Nanobody recognition of a head-tail adaptor protein

The target is a head-tail adaptor protein from Pseudomonadota.

Target sequence: MDYPEAGELDKRVRFRRVEHLPVAGGGLEASFPSEFDRWAKIVPVGTASYLAGMQTDRKITHRILVRYLEGVENDFEIVHRATVYRVERSAPLKGGRDFTVFEVEQLTNGS

Starting nanobody, numbered sequentially along the chain: EVQLQASGGGFVQPGGSLRLSCAASGATTSRWIAGWFRQAPGKEREFVSAISPGIRIRHYYADSVKGRFTISRDNSKNTVYLQMNSLRAEDTATYYCAWYKVIYSTRTEQYWGQGTQVTVSS

The predicted pose of the binder on its target:
């Protein structure tokens, strides 16, 4: 994945760490103890990467690129408009400290 | 189809121990939440314990069982466990396991076991 041009981070996304707390009656209540917004580039993965992920039961659908960011693990969601993505992995772009790439699974059908 | 098999209940004297198990078949549950609830006759079902998935595993306990019960999981077996020590008469109940598939933060699917009886009596 190449370094983005300055204007390519053009989507406002919300990162949120998800916790589910048990409630009486047997249900779960979602809470978001950490939430923040970033500018991002959202790129669908190629067919080969998608199919390889399905074989491992890790359905990576997109890569989301932001300015360098630490502490986002697989208990985070990334939200863009009505679309929710679950973080599966993260790594710095080309091993540097300029950008972070998240490999994510789209959990909603989008709209 | 997801099916839950709970086991490990029984009769025990006060101060004794039991270990409950709940195995899920038909799904890989490593990213699911699992928990235990109990219901005594004439009472509402109450939360006992839950365990989250992932890197930041969290263990949740009702105040009435903290320090006596320990929840754990084995993802290779899709199984959650409840170790119950220092059992008391008030722990007598039917114990139900639940597995929660998280679709996304505000949408979950619940799967419930049939229950296993725990009776603590002298």
């Amino acid at each position: 994945m190449d370094y983005p041009e300055a204007g390519e981070l053009d989507k406002r996304v919300r990162f949120r760490r998800v916790e589910h707390l048990p409630v009486a009656g047997g249900g779960l209540e979602a809470s978001f103890p950490s939430e923040f917004d970033r500018w991002a580039k959202i790129v669908p993965v190629g067919t080969a990467s998608y199919l390889a992920g399905m074989q491992t039961d890790r359905k990576i659908t997109h890569r989301i690129l932001v300015r360098y960011l630490e502490g986002v693990e697989n208990d985070f969601e990334i939200v863009h408009r009505a679309t929710v993505y679950r973080v599966e992995r993260s790594a710095p772009l080309k091993g540097g400290r300029d950008f972070t790439v998240f490999e994510v699974e789209q959990l909603t059908n989008g709209s | 189809e997801v099916q839950l098999q709970a086991s490990g209940g029984g009769f025990v004297q006060p101060g004794g121990s039991l270990r409950l198990s709940c195995a899920a078949s038909g799904a890989t549950t490593s990213r699911w939440i699992a928990g235990w609830f109990r219901q005594a006759p004439g009472k509402e079902r109450e939360f006992v314990s839950a365990i989250s998935p992932g890197i930041r595993i969290r263990h949740y306990y009702a105040d009435s069982v903290k320090g006596r019960f320990t929840i754990s999981r084995d993802n290779s077996k899709n199984t959650v466990y409840l170790q119950m020590n220092s059992l008391r008469a008030e722990d007598t109940a039917t114990y139900y396991c639940a597995w929660y598939k998280v679709i996304y933060s505000t949408r979950t699917e619940q799967y419930w076991g049939q229950g296993t009886q725990v009776t603590v009596s002298s």

All structures and mutational effects described here are computed predictions, not measurements.

Trial 1. With Arg56His in place, the binder is predicted to bind about as well as the starting design, which remains the template. In CDR2, Arg56 forms a salt bridge with target Asp75, hydrogen-bonds to the Gly71 backbone and packs against Glu73, but lies near the like-charged Arg17. Histidine keeps only the Glu73 contact, adding a hydrogen bond to it. That bond and relief from repulsion may offset the losses.

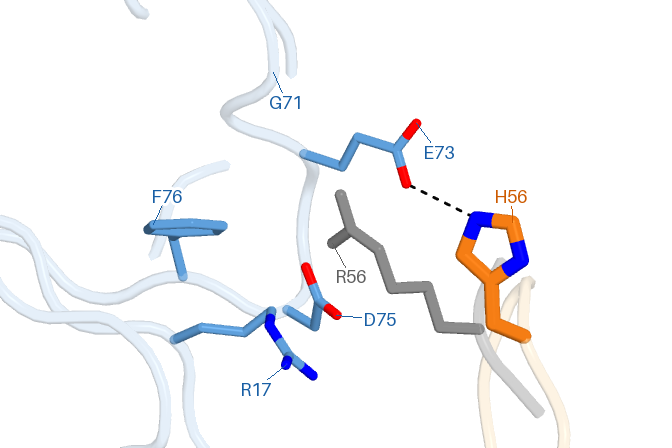
Arg56His beside target Arg17, Gly71, Glu73 and Asp75, with the old side chain gray, the new one orange and target residues blue. Only one of the repeated predictions is pictured each time, with dashes for its possible hydrogen bonds; the text counts only contacts that most of the models share.

Trial 2. Following Ile55His, predicted binding is about as strong as before, and the mutation is not kept. Both side chains at this CDR2 position rest against target Glu73, and histidine also hydrogen-bonds to it. An exposed polar bond may do little more than replace bonds to water.

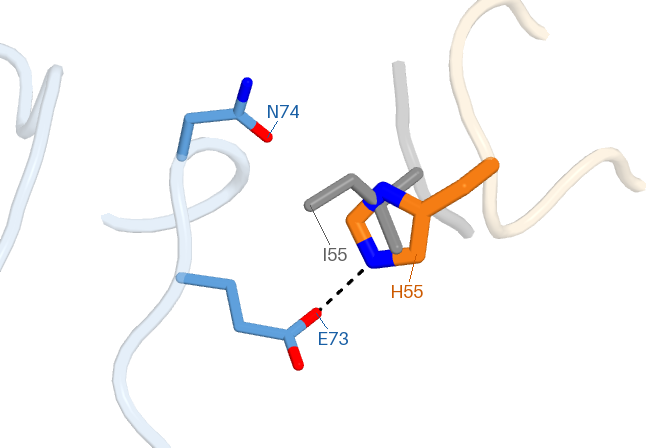
Ile55His with target Glu73 and Asn74.

Trial 3. The Tyr100Leu form is predicted to perform worse than the template. In CDR3, Tyr100 lies against target Gly26, Gly27 and Leu28 and hydrogen-bonds to the Gly26 backbone. With leucine, no reliable bound arrangement emerges. Glycines leave the backbone accessible to a flat ring, and a branched aliphatic group is probably a poor substitute. Tyrosine stays.

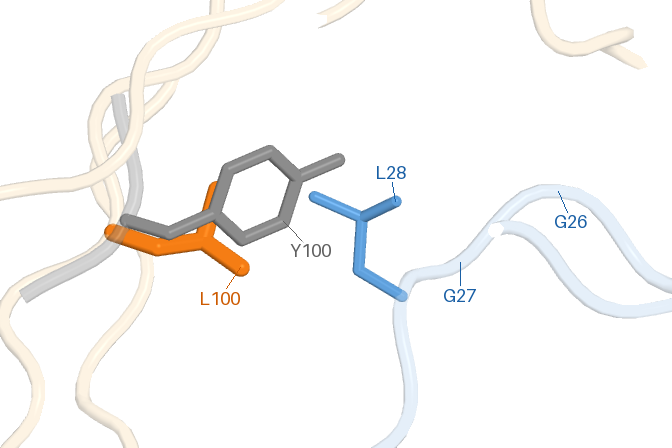
Tyr100Leu with target Gly26, Gly27 and Leu28.

Trial 4. Arg58Pro ranks level with the template in the predictions and is set aside. Arg58, in CDR2, forms a salt bridge with target Glu19 while sitting close to Arg17. Proline only grazes Glu19, and binder Arg56 also loses its packing on Arg17. Attraction and repulsion at position 58 may roughly cancel, making the salt bridge dispensable.

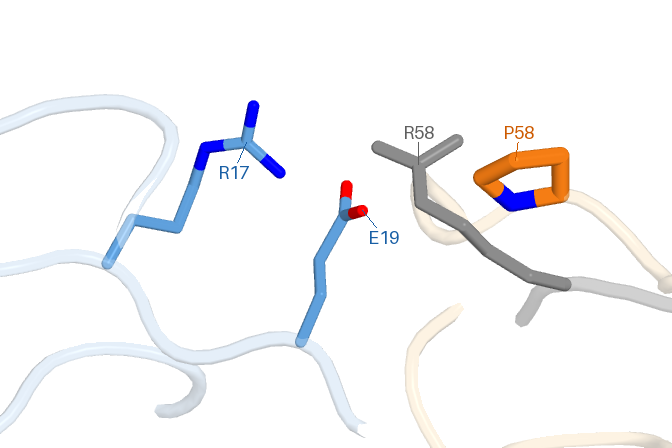
Arg58Pro with target Arg17 and Glu19.

Trial 5. Tyr100Ile/Ser105Asp appears detrimental to predicted binding and is not adopted. Besides removing the ring from the target's glycine pair, it replaces a CDR3 serine that hydrogen-bonds to target Arg16, His20 and Glu77 and packs against Val18 and Phe32. The variant has no dependable modelled pose. Trial 3 suggests that losing tyrosine could be enough, so the effect of aspartate remains open.

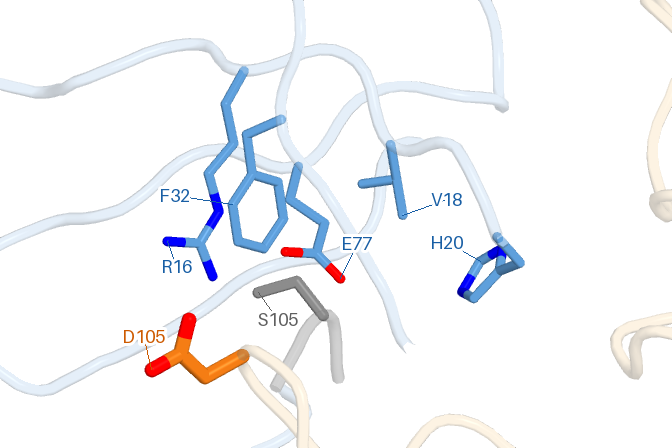
The Ser105Asp mutation with target Arg16, Val18, His20, Phe32 and Glu77.

Trial 6. The change Ile103Val is computed to be neutral for binding, and the template is unchanged. Either residue at this CDR3 position only brushes target Leu107, so the deleted methyl group probably has little to do at the interface.

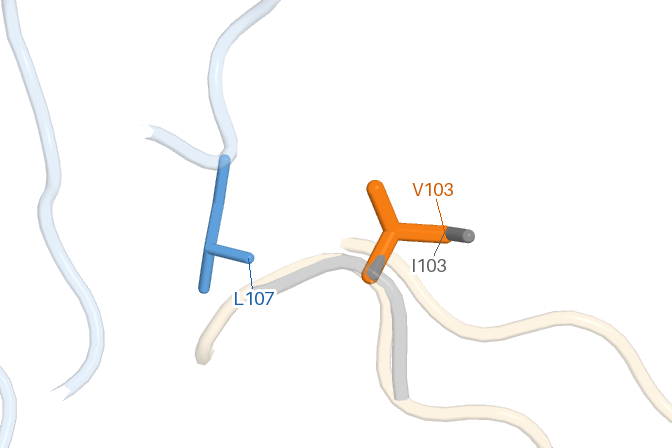
Ile103Val with target Leu107.

Trial 7. With Arg31Ile/Gln110Met in place, the binder is expected to bind less well, and neither mutation is kept. Arg31, in CDR1, forms a salt bridge with target Glu88, hydrogen-bonds to the Asn74 backbone and packs along Arg86 despite their shared charge. Isoleucine retains just a faint contact with Arg86. In CDR3, Met110 packs on target Gly26, which glutamine only skims, while framework Arg45 loses its hydrogen bond to the target's Gly25 backbone. The loss of Arg31's polar contacts is a plausible cause, although the mutations are not tested separately.

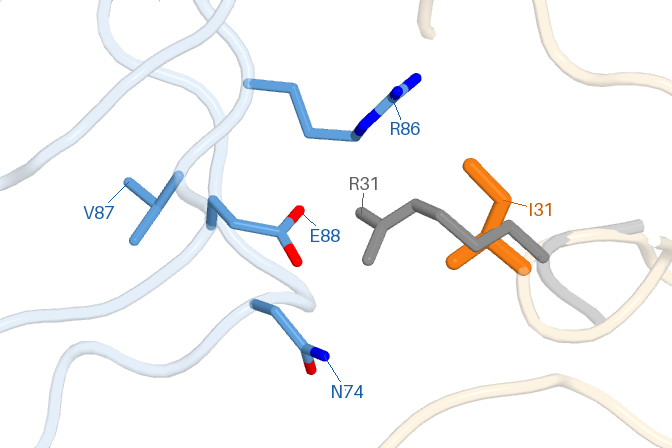
The Arg31Ile mutation with target Asn74, Arg86, Val87 and Glu88.

Trial 8. Following Ile33Tyr/Tyr100Leu, predicted binding is weaker, and the template stands. Ile33, in CDR1, packs against target His20, but the variant cannot be placed with confidence, so the new tyrosine's contacts are unknown. Tyr100Leu is unfavorable alone, and a ring added at position 33 evidently does not make up for it.

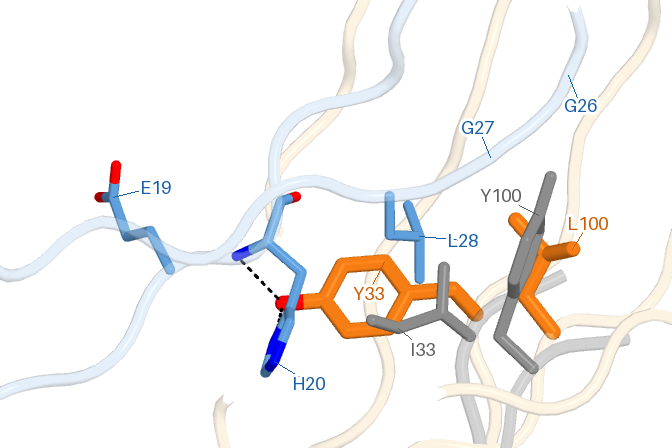
Ile33Tyr/Tyr100Leu with target His20, Gly26, Gly27 and Leu28.

Trial 9. The Arg31His/Tyr100Val form falls below the template in the predictions and is discarded. No trustworthy pose is obtained. Histidine is shorter than arginine and mostly uncharged, so it is unlikely to preserve the salt bridge to target Glu88, and valine offers little surface to cover Gly26 through Leu28. Either loss could contribute.

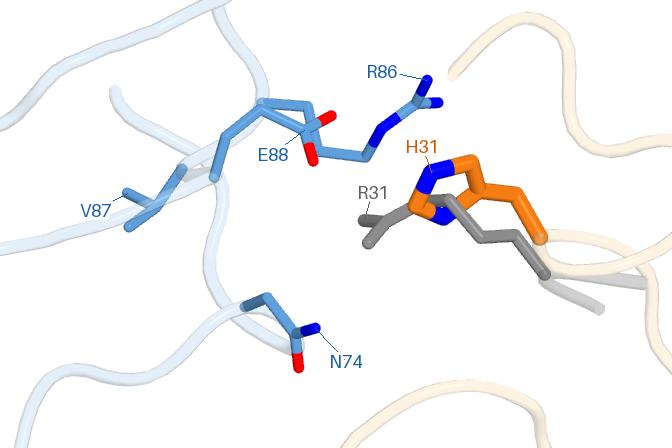
The Arg31His mutation with target Asn74, Arg86, Val87 and Glu88.

Trial 10. Gly54His ranks above the template in predicted binding and is carried forward. Glycine at this CDR2 position scarcely reaches target Asn74, whereas histidine packs against Asn74 and Asp75. Binder Ile55 now also packs on Asn74 and bonds to it through its own backbone, and binder Arg56 no longer lies against the like-charged target Arg17. The imidazole seems to fill unused space beside a polar loop and to seat CDR2 more favorably.

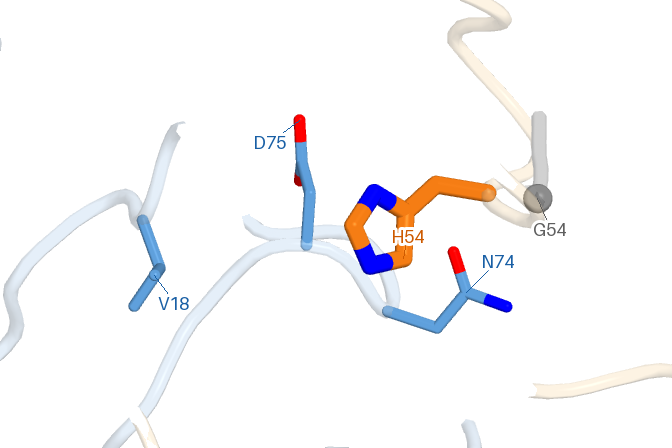
Gly54His with target Val18, Asn74 and Asp75.

Trial 11. Thr28Asn appears inconsequential for predicted binding, so the His54 template is retained. Threonine and asparagine alike make only marginal contact with target Asp57. This CDR1 position is probably too peripheral for an exchange of small polar groups to matter.

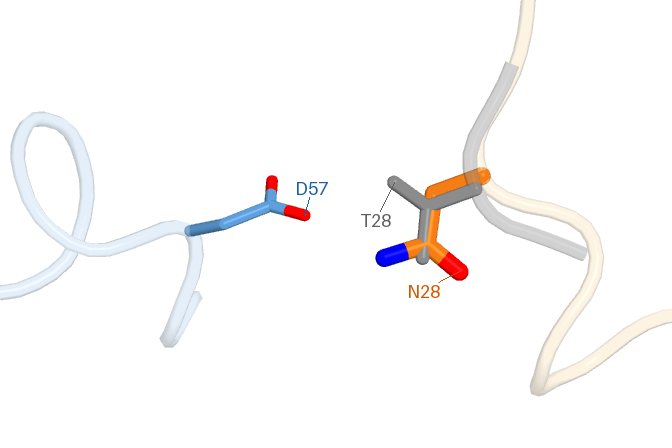
Thr28Asn with target Asp57.

Trial 12. The change Tyr100Lys/Thr108Ser is computed to be strongly destabilizing for binding and is rejected. The binder's Thr108, in CDR3, has only glancing contact with target His20 and Leu28. Lysine at position 100 offers a flexible, charged chain to the uncharged patch that the tyrosine ring covers, making it the likelier cause. That remains an inference, since the mutations come together and the bound arrangement is unresolved.

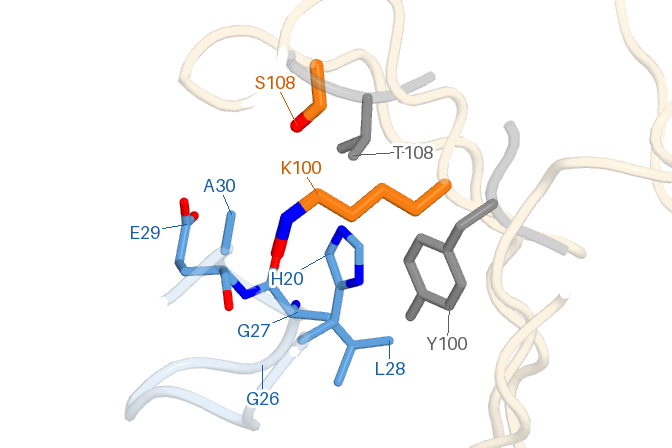
Tyr100Lys/Thr108Ser with target His20 and Gly26 through Ala30.

Trial 13. With Tyr104Ser in place, the binder is predicted to bind better, and this variant becomes the template. Tyrosine at this CDR3 position packs on target Leu107, while serine only lightly touches target Leu107 and Thr108. Binder Gln110 gains a hydrogen bond to the target's Gly26 backbone, but binder Ser105 loses its bonds to target Arg16 and His20 and its packing on Phe32. These contacts do not readily explain the gain, though a smaller residue may let the loop settle more comfortably.

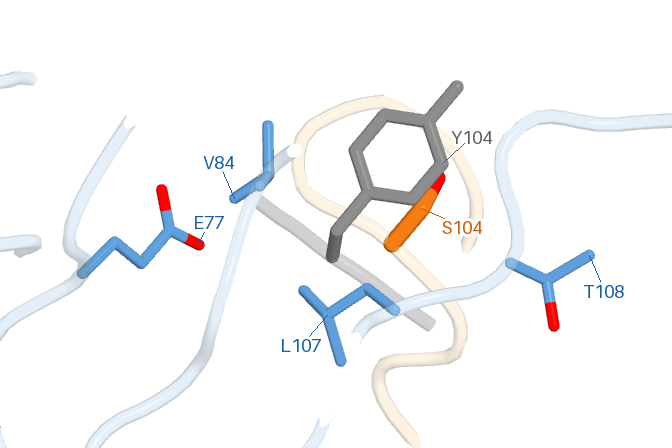
Tyr104Ser with target Glu77, Val84, Leu107 and Thr108.

Trial 14. Following Ser104Tyr/Ser105Gly, modelled binding weakens, and both serines stay. The restored tyrosine packs on target Val84, Leu107 and Thr108. Gly105 makes backbone hydrogen bonds to target His20 and Glu77, where the template's serine has only loose contacts, and binder Thr106 gains packing on target Ala30. However, binder Gln110 loses its bond to Gly26, and binder Arg56 again approaches target Arg17. Undoing trial 13 may suffice to explain the decline, leaving glycine's role uncertain. A closer-looking fit need not be a more favorable one.

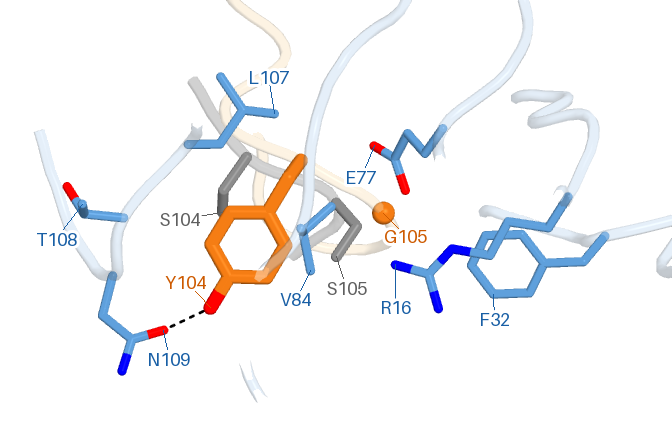
Ser104Tyr/Ser105Gly with target Arg16, Phe32, Glu77, Val84, Leu107 and Thr108.

Trial 15. The Ile33Val/Tyr100Arg form is predicted to perform far worse than the template and is dropped. In the template, Ile33 packs on target His20 and Leu28, and Tyr100 covers Pro22 as well as Gly26 through Leu28, keeping its backbone-directed hydrogen bond. The variant yields no credible pose. As with lysine, a positive charge seems ill suited to this patch, though the shortening at position 33 may also contribute.

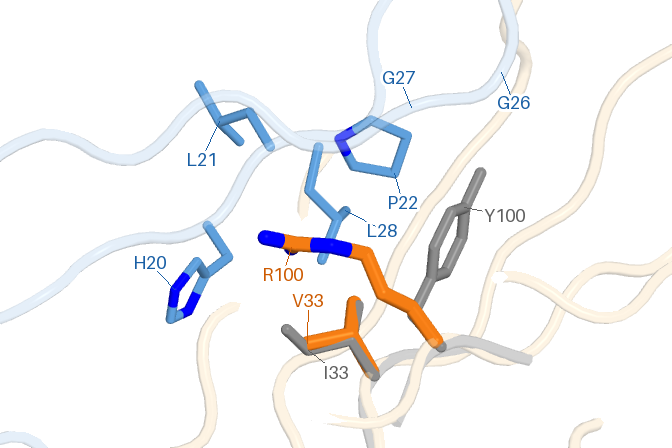
Ile33Val/Tyr100Arg laid onto the earlier design's pose, with target His20, Leu21, Pro22 and Gly26 through Leu28.

Trial 16. Ile55Thr/Ser105Asp ranks above the template in predicted binding, and both mutations are kept. Thr55 preserves the backbone hydrogen bond to target Asn74 and trades isoleucine's packing for a side-chain bond, which suits an amide partner. Asp105 packs on target Val84, replacing serine's slight contacts. Elsewhere, binder Arg56 gains a salt bridge to target Glu73, framework Tyr60 bonds to target Glu19, and framework Phe47 packs on target Leu21. Binder Phe37 and Tyr100 both release target Gly26, and the tyrosine loses its hydrogen bond. The gain cannot be assigned to either mutation, but aspartate is clearly tolerated in this setting, with Tyr100 present.

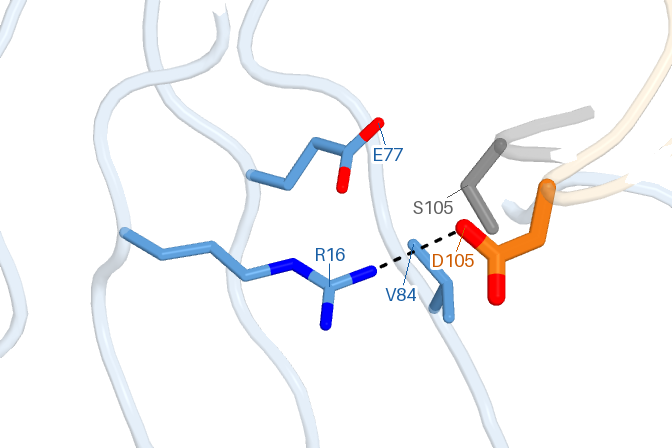
The Ser105Asp mutation with target Arg16, Glu77 and Val84.

The best design overall carries Gly54His/Ile55Thr/Tyr104Ser/Ser105Asp. It is predicted to bind far better than the starting nanobody, with a confidently modelled interface.

Final sequence: EVQLQASGGGFVQPGGSLRLSCAASGATTSRWIAGWFRQAPGKEREFVSAISPHTRIRHYYADSVKGRFTISRDNSKNTVYLQMNSLRAEDTATYYCAWYKVISDTRTEQYWGQGTQVTVSS

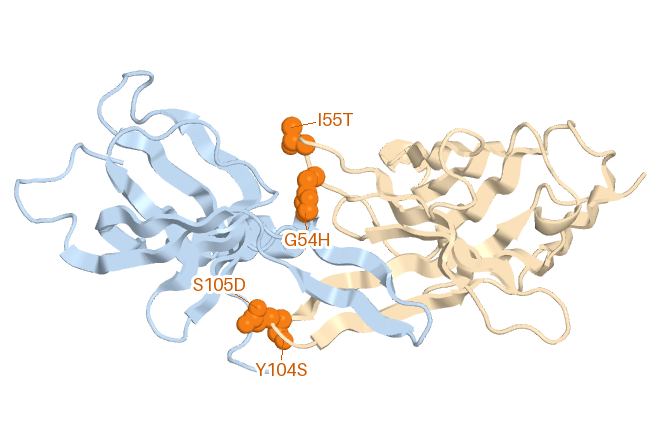
The final complex, with the target pale blue, the binder pale orange and side chains that differ from the start shown as orange spheres.

The predictions favor a binder that covers the target's His20 to Leu28 segment with aromatic and aliphatic side chains. Tyr100 is the clearest requirement, as every variant lacking it fares worse. Its ring, lying on target Pro22, Gly27 and Leu28, may matter more than its hydrogen bond, which the final design lacks. Binder Ile33, Phe37, Phe47, Ala50, Tyr60 and Val102 complete this modelled surface.

Along the target's Glu73 to Asp75 loop, the predictions favor polar partners: histidine at binder position 54 and, with less certainty, threonine at 55. Arg31 is worth retaining opposite target Glu88, although the evidence comes only from paired mutations. Arg56 and Arg58 form salt bridges but each proves replaceable in the starting design, and positions 28 and 103 tolerate conservative changes. In CDR3, serine is preferred to tyrosine at 104, and aspartate is accepted at 105. The main things to avoid are aliphatic or, especially, positively charged residues at 100, and the return of a bulky ring at 104.